A helical minibinder against a SIMPL domain-containing protein

A lone histidine, set on a β-strand among leucines, small polar residues and charged side chains, was the most distinctive residue of the site considered here. The target was a SIMPL domain-containing protein from Herpotrichiellaceae, and the sequence used may represent a single domain of it. All structures and binding outcomes described here were predicted by computation, and none was measured in an experiment.

Target sequence: MTLNAAAAPKPPTVIHIEGRAKVRTVAERAALDIHVLDTGYDKDLASKNVITAVNTLQSRLDSLVSRLENGDISPASPITFYSIASLSISTRDDYDNEGNRPDPDKKLHTASSTIDVHFRDFTLLGDMVVRLSAMDYVGLRGVTWQLTDAKQAWLDEEVRLQALKHAIERAEAYARIISRERVTCVKIEDSSEFWPSGQMMQTARQVASVEAFGVGAGIQFEPGNIEVRGTVSVEFHAE

Starting binder sequence: MSSERAEELLREFERLHLRYSRELDPDTRSVLNFALFLANYAVENGADEEIEEEVAYFERLVRRKIRAFLRRRRRR

Predicted starting complex, target first:
């Protein structure tokens, strides 16, 4: 038997592509961040003012949710989730803008809490924002538009498949330009650690700019568009 | 944003709160309250770019609303 030193086949051109895709959809939920805060020289008064406002909000939220027999909030509830942070108290020396102490015997005390509320009913969200604007000690950061977990999971998978299709189309285009006839996908790296989900976040500016909407008038929220992004890293051989 | 700048803003908002909070209209009060929250957050945790932009926005908004409030009070 004779071993031949035949000419080696021409090696394939290696093409590396990061495929990308994005999908846009309408938000299914809204998250409202509510901040309750008071600052003053009387620690007990600051604490009482915040606790009173939080208890008022909690009572109202409880009246608005629909609960199952086991006490959980129903998935069909107009408010699907809320949480209330523990009261936070901080104390510091009081300084004016020049770094002087207006009264060295007094300290400033800040009491604060945060409330996160998830809405399914955006008309109720608008009514809540108007009501909160009238409450003492309450500030609003803004509204974050969200998808349900199920929709997010479905779109994450869909967008990854679209990203792969994009990479294949580009590799085929490059192969044609360099006069290669066949493209073989030899490696796919799923970038699941790259967080491809994007959410359109409304800032406190949008809610705080409600001056044109909130004074003397209701607020109508239109759900934002949410952009879900995906990438895949793909290696092809063109021959 | 420097820690010193965040502390300056916090002091300014605290003075406005202590002096005017009970007299302010609800909208202006809500804006000032959130500005206080942002300034406190920035002092305690530092500020990334998003927090810096929001603090700057709310600084301008608070000044505009307080100025409008003071004009209305003077006309009474």
């Amino acid at each position: 038997m004779t071993l031949n030193a035949a000419a080696a086949p021409k090696p394939p051109t290696v093409i590396h592509i990061e495929g990308r895709a994005k999908v846009r959809t309408v938000a299914e939920r809204a998250a409202l961040d509510i901040h309750v805060l008071d600052t003053g020289y009387d620690k007990d008064l600051a604490s009482k003012n915040v606790i009173t406002a939080v208890n008022t909000l909690q009572s109202r939220l409880d009246s608005l949710v629909s609960r199952l027999e086991n006490g959980d909030i129903s998935p069909a509830s107009p408010i699907t989730f809320y949480s209330i942070a523990s009261l936070s108290i901080s104390t510091r020396d009081d300084y004016d803008n020049e770094g002087n102490r207006p009264d060295p015997d007094k300290k400033l005390h800040t009491a604060s809490s945060t409330i996160d509320v998830h809405f399914r009913d955006f008309t109720l969200l608008g009514d809540m924002v108007v009501r909160l604007s009238a409450m003492d000690y309450v500030g609003l950061r803004g509204v974050t538009w969200q998808l349900t977990d199920a929709k997010q999971a479905w779109l994450d998978e869909e967008v990854r498949l679209q990203a792969l299709k994009h990479a294949i189309e580009r590799a085929e285009a490059y192969a044609r330009i360099i006069s290669r006839e066949r493209v073989t996908c030899v490696k796919i790296e799923d970038s699941s650690e790259f967080w491809p989900s994007g959410q359109m976040m409304q800032t406190a500016r949008q809610v705080a700019s409600v001056e044109a909407f909130g004074v003397g008038a209701g607020i109508q929220f239109e759900p934002g568009n949410i952009e879900v992004r995906g990438t895949v890293s793909v290696e092809f051989h063109a021959e | 944003m420097s820690s010193e700048r965040a502390e300056e803003l916090l002091r300014e908002f605290e003075r406005l709160h202590l002096r005017y909070s009970r007299e302010l209209d609800p909208d202006t009060r809500s804006v000032l309250n959130f500005a206080l929250f942002l300034a406190n957050y920035a002092v305690e945790n530092g500020a990334d770019e998003e927090i810096e932009e929001e603090v700057a926005y709310f600084e301008r908004l608070v000044r505009r609303k307080i100025r409008a409030f003071l004009r209305r009070r003077r006309r009474r």

The binder was a 76-residue miniprotein with three helices, and at the outset it could not be placed on the target with confidence. At each step, a script edited the best design so far, termed the parent sequence, and the variant was compared with that parent.

Step 1. The edits L18W in binder helix 1 and L36E in helix 2 were together computed to be unfavorable. One leucine became a bulky aromatic residue and the other an acid. Neither the parent nor the variant had a reliable position on the target, so the result could not be traced to a contact or to either edit. Both were discarded.

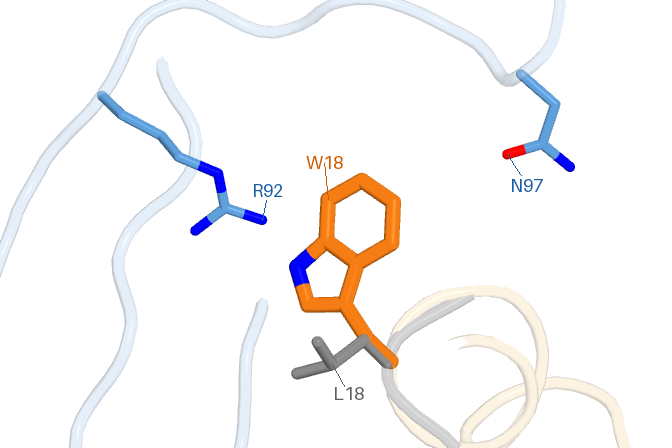
Binder edit L18W near target R92 and N97, with the old binder laid onto the new pose; in the close-ups, the old side chain is gray, the new one orange and the target residues blue. Here and below, any dashes link polar atoms that lie close in one sampled model; the description keeps to bonds found in a majority of the models.

Step 2. With N40S in helix 2, the binder was predicted to bind worse. Serine is shorter than asparagine and offers a hydroxyl in place of an amide. The binding geometry was uncertain both before and after the edit, leaving no structural explanation, and the starting design remained the parent sequence.

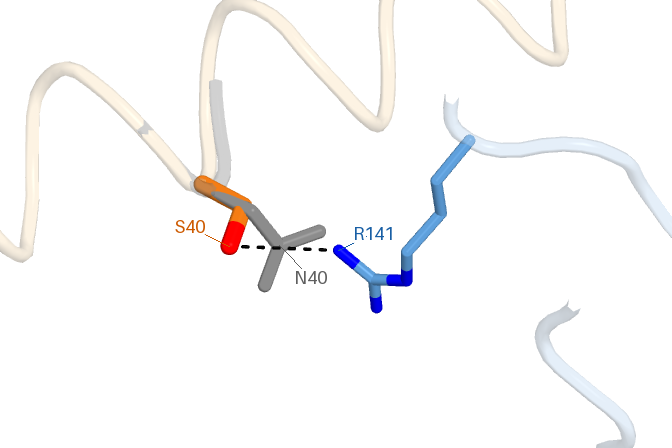
Binder edit N40S near target R141, with the old binder laid onto the new pose.

Step 3. Y57A in helix 3 was superior by the score. The binder could now be placed on the target, although the new alanine made no consistent contact with it. The benefit was therefore probably indirect: alanine favors helix formation, and removing a large ring may have eased the packing of the binder or its approach to the target. Y57A was carried forward.

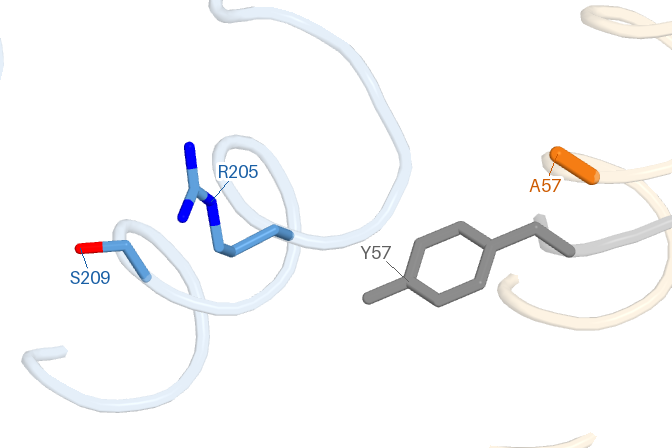
Binder edit Y57A, shown with target R205 and S209.

Step 4. The variant carrying H17Y in helix 1 was expected to be a much stronger binder. The histidine had hydrogen-bonded to target D38 and to the backbone of target T39, while also resting against T39. Tyrosine kept the bond to D38 and the packing on this strand but gave up the backbone bond. Elsewhere, binder P26 lost its contact with target A134, as did binder N33 with target Y137. These changes did not account for so large a gain, although the longer phenolic side chain may have fitted the strand better than the imidazole. H17Y joined Y57A in the parent sequence.

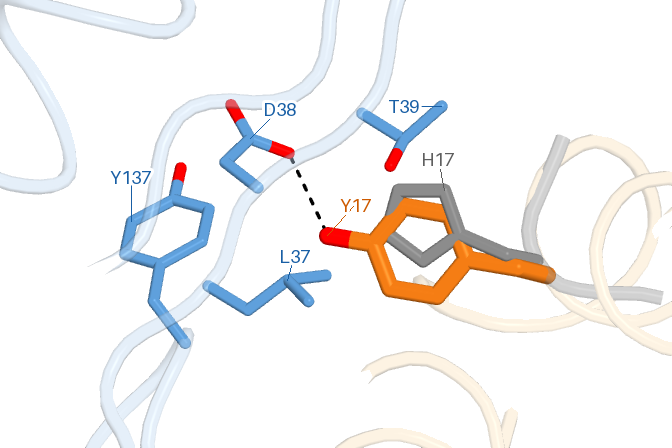
Binder edit H17Y, shown with target L37, D38, T39 and Y137.

Step 5. E14I in helix 1 was computed to be roughly neutral. The glutamate had formed a salt bridge with target R92 and leaned on target L108, but it also lay close to the like charge of target D94. Isoleucine made nonpolar contact with target T39 and L108, and binder E44 took up a salt bridge with R92. This replacement pairing, together with relief from the repulsion, plausibly offset what was lost. The parent sequence kept E14.

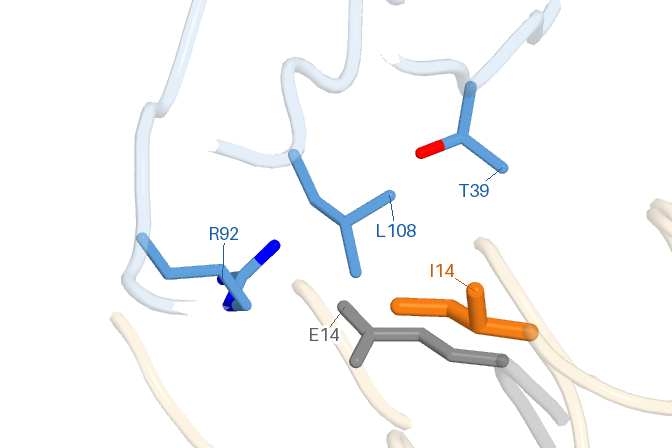
Binder edit E14I, shown with target T39, R92 and L108.

Step 6. After D27E in helix 2, the design was predicted to bind about as well as its parent. The aspartate had no persistent partner on the target, and the glutamate, longer by one methylene, only grazed target V215. An unchanged charge at the margin of the interface was consistent with the lack of effect. The edit was not retained.

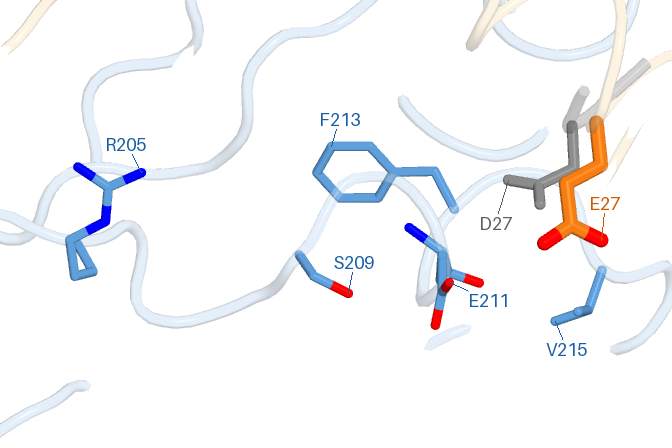
Binder edit D27E, shown with target R205, S209, E211, F213 and V215.

Step 7. F37Q in helix 2 was far inferior by the score. The phenylalanine had lain against the target strand residues H35 and L37. Glutamine still touched both and added hydrogen bonds to the side chain and backbone of H35, while binder F34 lost its contact with that histidine. The new bonds apparently did not compensate for the loss of aromatic packing, perhaps because an amide must shed bound water to enter an interface. F37 stayed in the parent sequence.

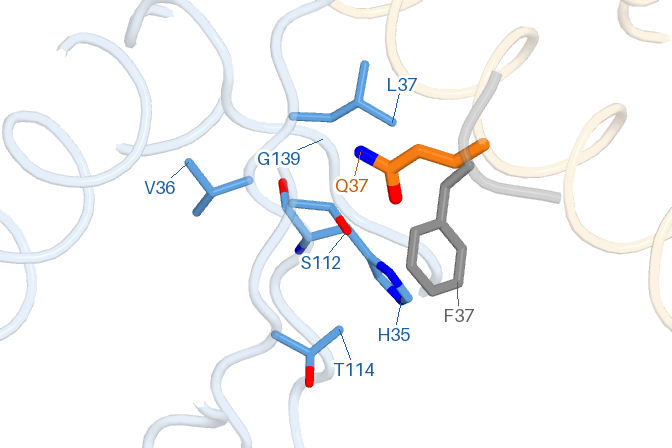
Binder edit F37Q, shown with target H35, V36, L37, S112, T114 and G139.

Step 8. The helix 2 edit S30Y was computed to be strongly unfavorable. The serine had hydrogen-bonded to the backbone of target V138, whereas the tyrosine variant had no dependable binding geometry. A serine can reach a partner's backbone only at close range, so there was probably too little room for a large ring. The edit was dropped.

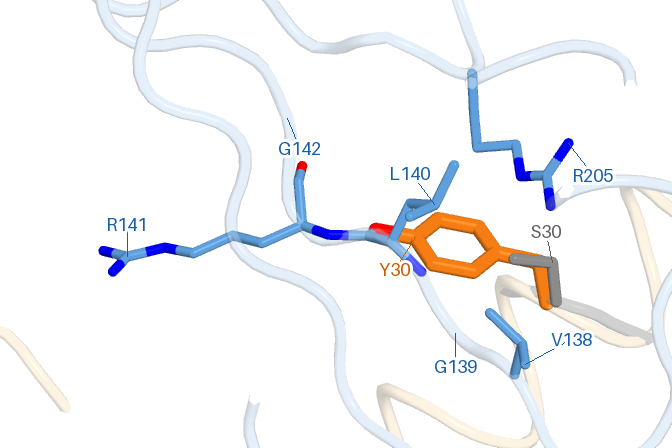
Binder edit S30Y near target V138, G139, L140 and R141, with the variant laid onto the earlier design's pose.

Step 9. Combining E14I in helix 1 with E54K in helix 3 gave a design expected to be a far weaker binder. In the parent, binder E14 had paired with target R92 and binder E54 with target R141; the variant could not be positioned reliably. Because E14I alone had been about neutral in step 5, the loss pointed to E54K, by itself or in combination with E14I. A lysine there would turn an attraction to R141 into a repulsion. Neither edit was kept.

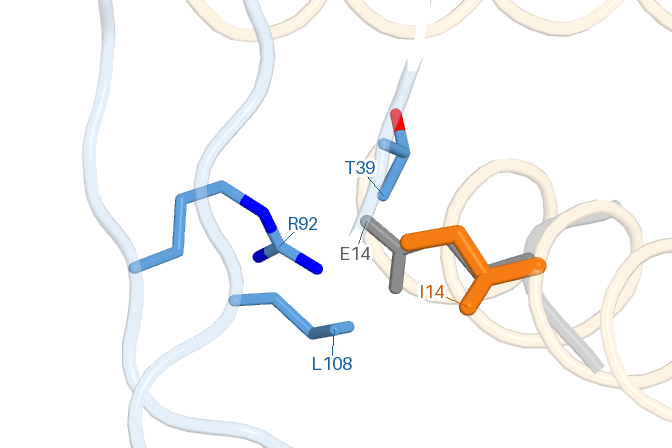
Binder edit E14I near target T39, R92 and L108, with the variant laid onto the earlier design's pose.

Step 10. With Y17L in helix 1, the binder was predicted to bind much worse. The tyrosine had hydrogen-bonded to target D38 and rested on target T39, and without it the arrangement of the complex became uncertain. Leucine offers nonpolar surface but neither a ring nor a side-chain hydrogen-bond donor, which suggested that hydrophobicity alone was insufficient here. Y17 was retained.

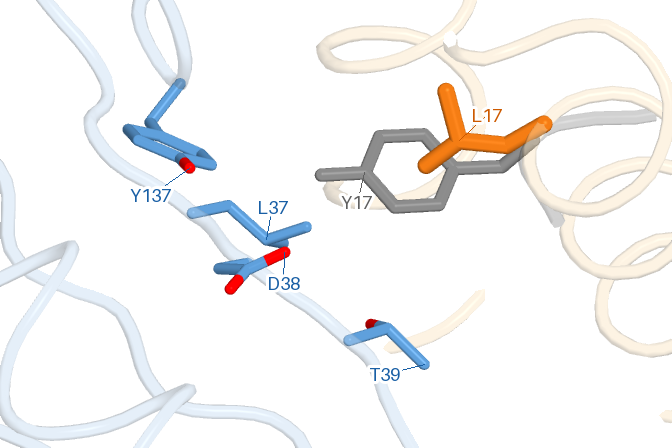
Binder edit Y17L near target L37, D38, T39 and Y137, with the variant laid onto the earlier design's pose.

Step 11. The pair L18S in helix 1 and F34H in helix 2 was markedly inferior by the score. Binder L18 had nestled against target Y41 and L108, and binder F34 against target H35, L140 and R141. No trustworthy placement emerged for the variant. Both edits put a more polar residue at a packing position, and either or both could have caused the decline. The parent sequence was unchanged.

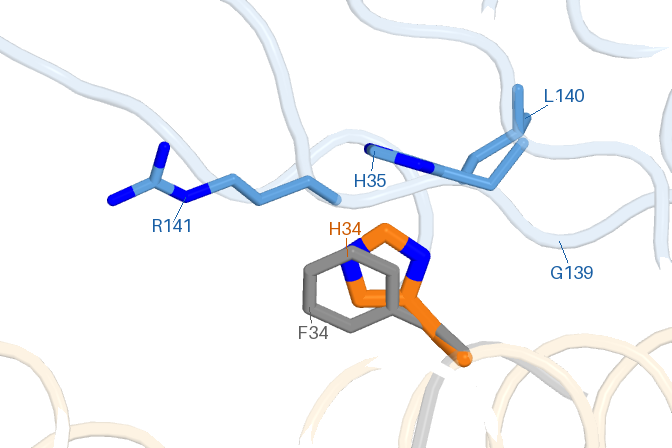
Binder edit F34H near target H35, G139, L140 and R141, with the variant laid onto the earlier design's pose.

Step 12. R15V in helix 1 and R29K in helix 2 were jointly computed to be highly unfavorable. Binder R15 had formed a salt bridge with target D94 and touched target D96, while binder R29 had paired with target D136 in another loop. The variant lacked a well-defined binding mode. Valine removed one charge, and lysine kept the other with less reach and no guanidinium group. Poorer pairing with the acidic loops was a plausible cause, but the two edits could not be separated, and both were discarded.

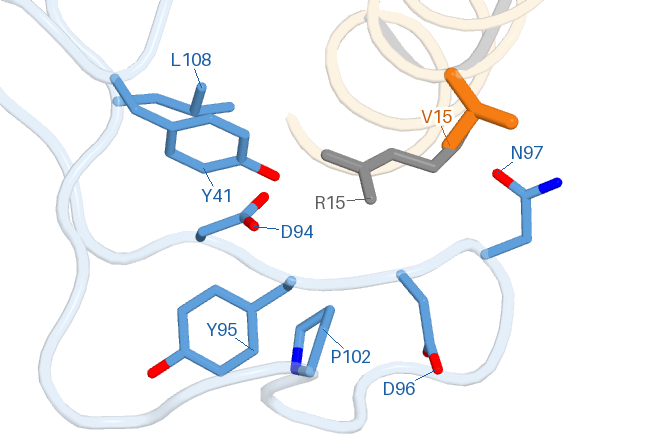
Binder edit R15V near target Y41, D94, Y95, D96 and L108, with the variant laid onto the earlier design's pose.

Step 13. The design with R11L in helix 1 and L36R in helix 2 was expected to be a much weaker binder. Binder R11 had lain along target Y95 and hydrogen-bonded to the backbone of target D96, and binder L36 had met target L37. The variant's contacts could not be assigned with confidence. Leucine at position 11 could not supply that hydrogen bond, and arginine at position 36 would bring a charge against a nonpolar side chain. Either effect may have contributed, and neither edit was carried forward.

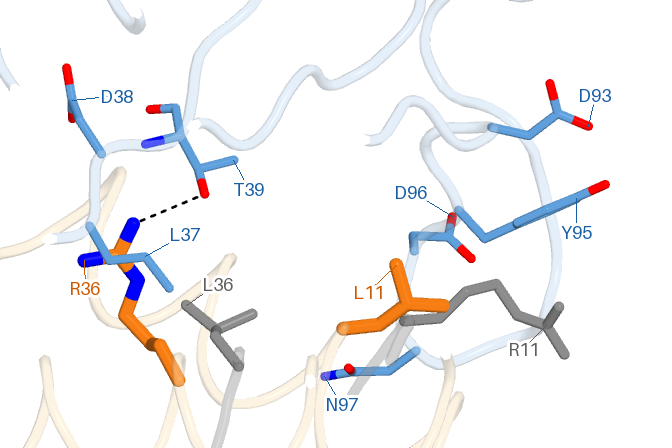
Binder edits R11L and L36R, shown with target L37, D38, T39, Y95 and D96.

Step 14. Y17N in helix 1, together with F34I in helix 2, yielded a variant predicted to bind far worse. Binder Y17 had engaged target D38 and T39, and binder F34 had covered target H35, L140 and R141. With both rings removed, the binder had no clear position on the target. Asparagine may have been too short to reach D38, and β-branched isoleucine may have been a poor substitute for a flat ring, but their separate effects were unresolved. The parent sequence was retained.

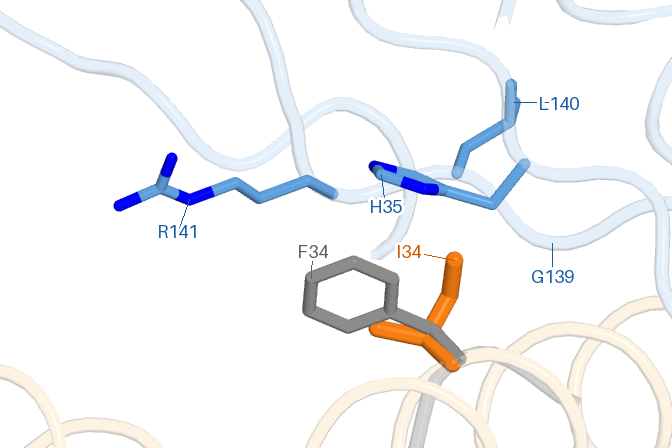
Binder edit F34I near target H35, G139, L140 and R141, with the variant laid onto the earlier design's pose.

Step 15. F37W in helix 2 and F58W in helix 3 were together computed to be favorable. Binder W37 preserved the contacts with target H35 and L37 and extended them to target T114. Binder F58 had only brushed target R141, whereas W58 packed against it, and binder N33 regained its contact with target Y137. The larger indole rings probably covered more of the strand surface, and tryptophan is generally a good partner for arginine. Neither edit could be credited alone, and both entered the parent sequence.

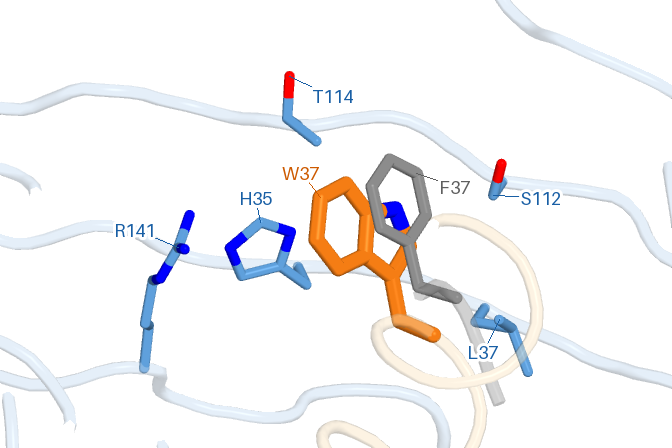
Binder edit F37W, shown with target H35, L37, S112, T114 and R141.

Step 16. W37F in helix 2, combined with W58Y in helix 3, was inferior by the score. Phenylalanine at position 37 still met target H35 and L37 but no longer reached target T114. Tyrosine at position 58 lost the packing against target R141 and made only glancing contact with target L140. This supported the inference that broader rings suited this surface, although the two positions had again changed together. Both tryptophans were kept.

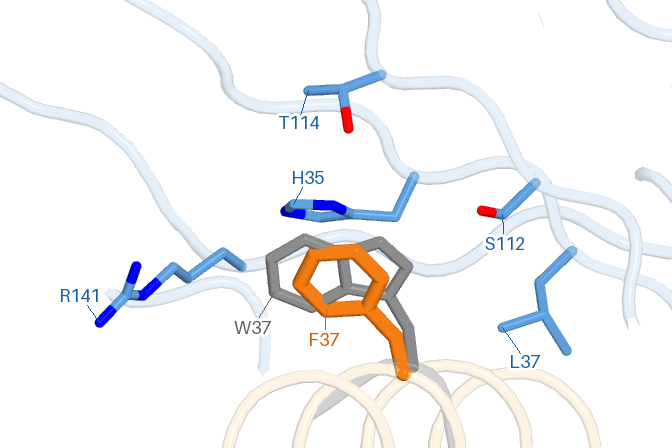
Binder edit W37F, shown with target H35, L37, S112, T114 and R141.

The best design overall was that of step 15, which carried H17Y, F37W, Y57A and F58W. It was predicted to bind far better than the starting design, and its interface was modelled with confidence.

Final binder sequence: MSSERAEELLREFERLYLRYSRELDPDTRSVLNFALWLANYAVENGADEEIEEEVAAWERLVRRKIRAFLRRRRRR

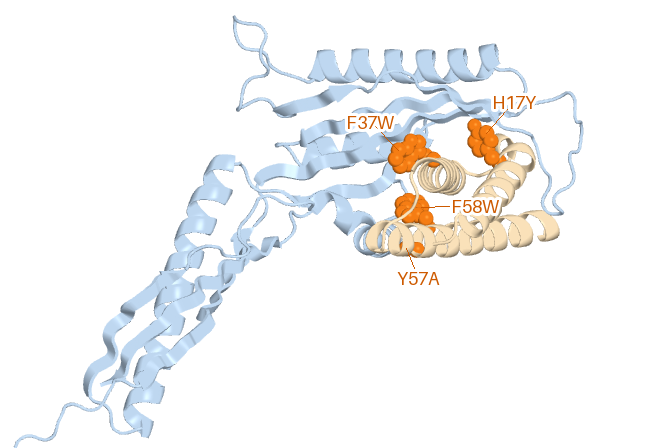
The whole final complex, with the target in pale blue, the binder in pale orange and the side chains that differ from the start as orange spheres.

The predictions favored a binder that laid aromatic and aliphatic side chains across the target's strands. On helix 2, F34 and W37 met target H35, and L36 and W37 met target L37. On helix 3, W58 lay against target R141, with tryptophan at positions 37 and 58 supported only as a pair. On helix 1, L10 rested on target R92 and L18 on target Y41 and L108. Tyrosine was the best residue tried at position 17, where it offered a ring to target T39 and a hydrogen bond to target D38. Alanine was preferred to tyrosine at position 57, despite having no steady contact of its own.

Polar contacts completed the favored interface. Binder S30 bonded to the target backbone at V138, and binder N33, which was never edited, did so at L37, Y137 and G139. Binder R15 and R29 paired with target D94 and D136, and binder E14 and E54 with target R92 and R141, respectively, although position 14 also tolerated isoleucine. The predictions argued against a bulky residue at position 30, against exchanging the ring at position 17 for leucine or that at position 37 for glutamine, and probably against a positive charge at position 54. On the less specific evidence of paired edits, they also favored keeping positions 18 and 36 nonpolar, phenylalanine at position 34, and arginines at positions 11, 15 and 29 facing the target's acidic loops.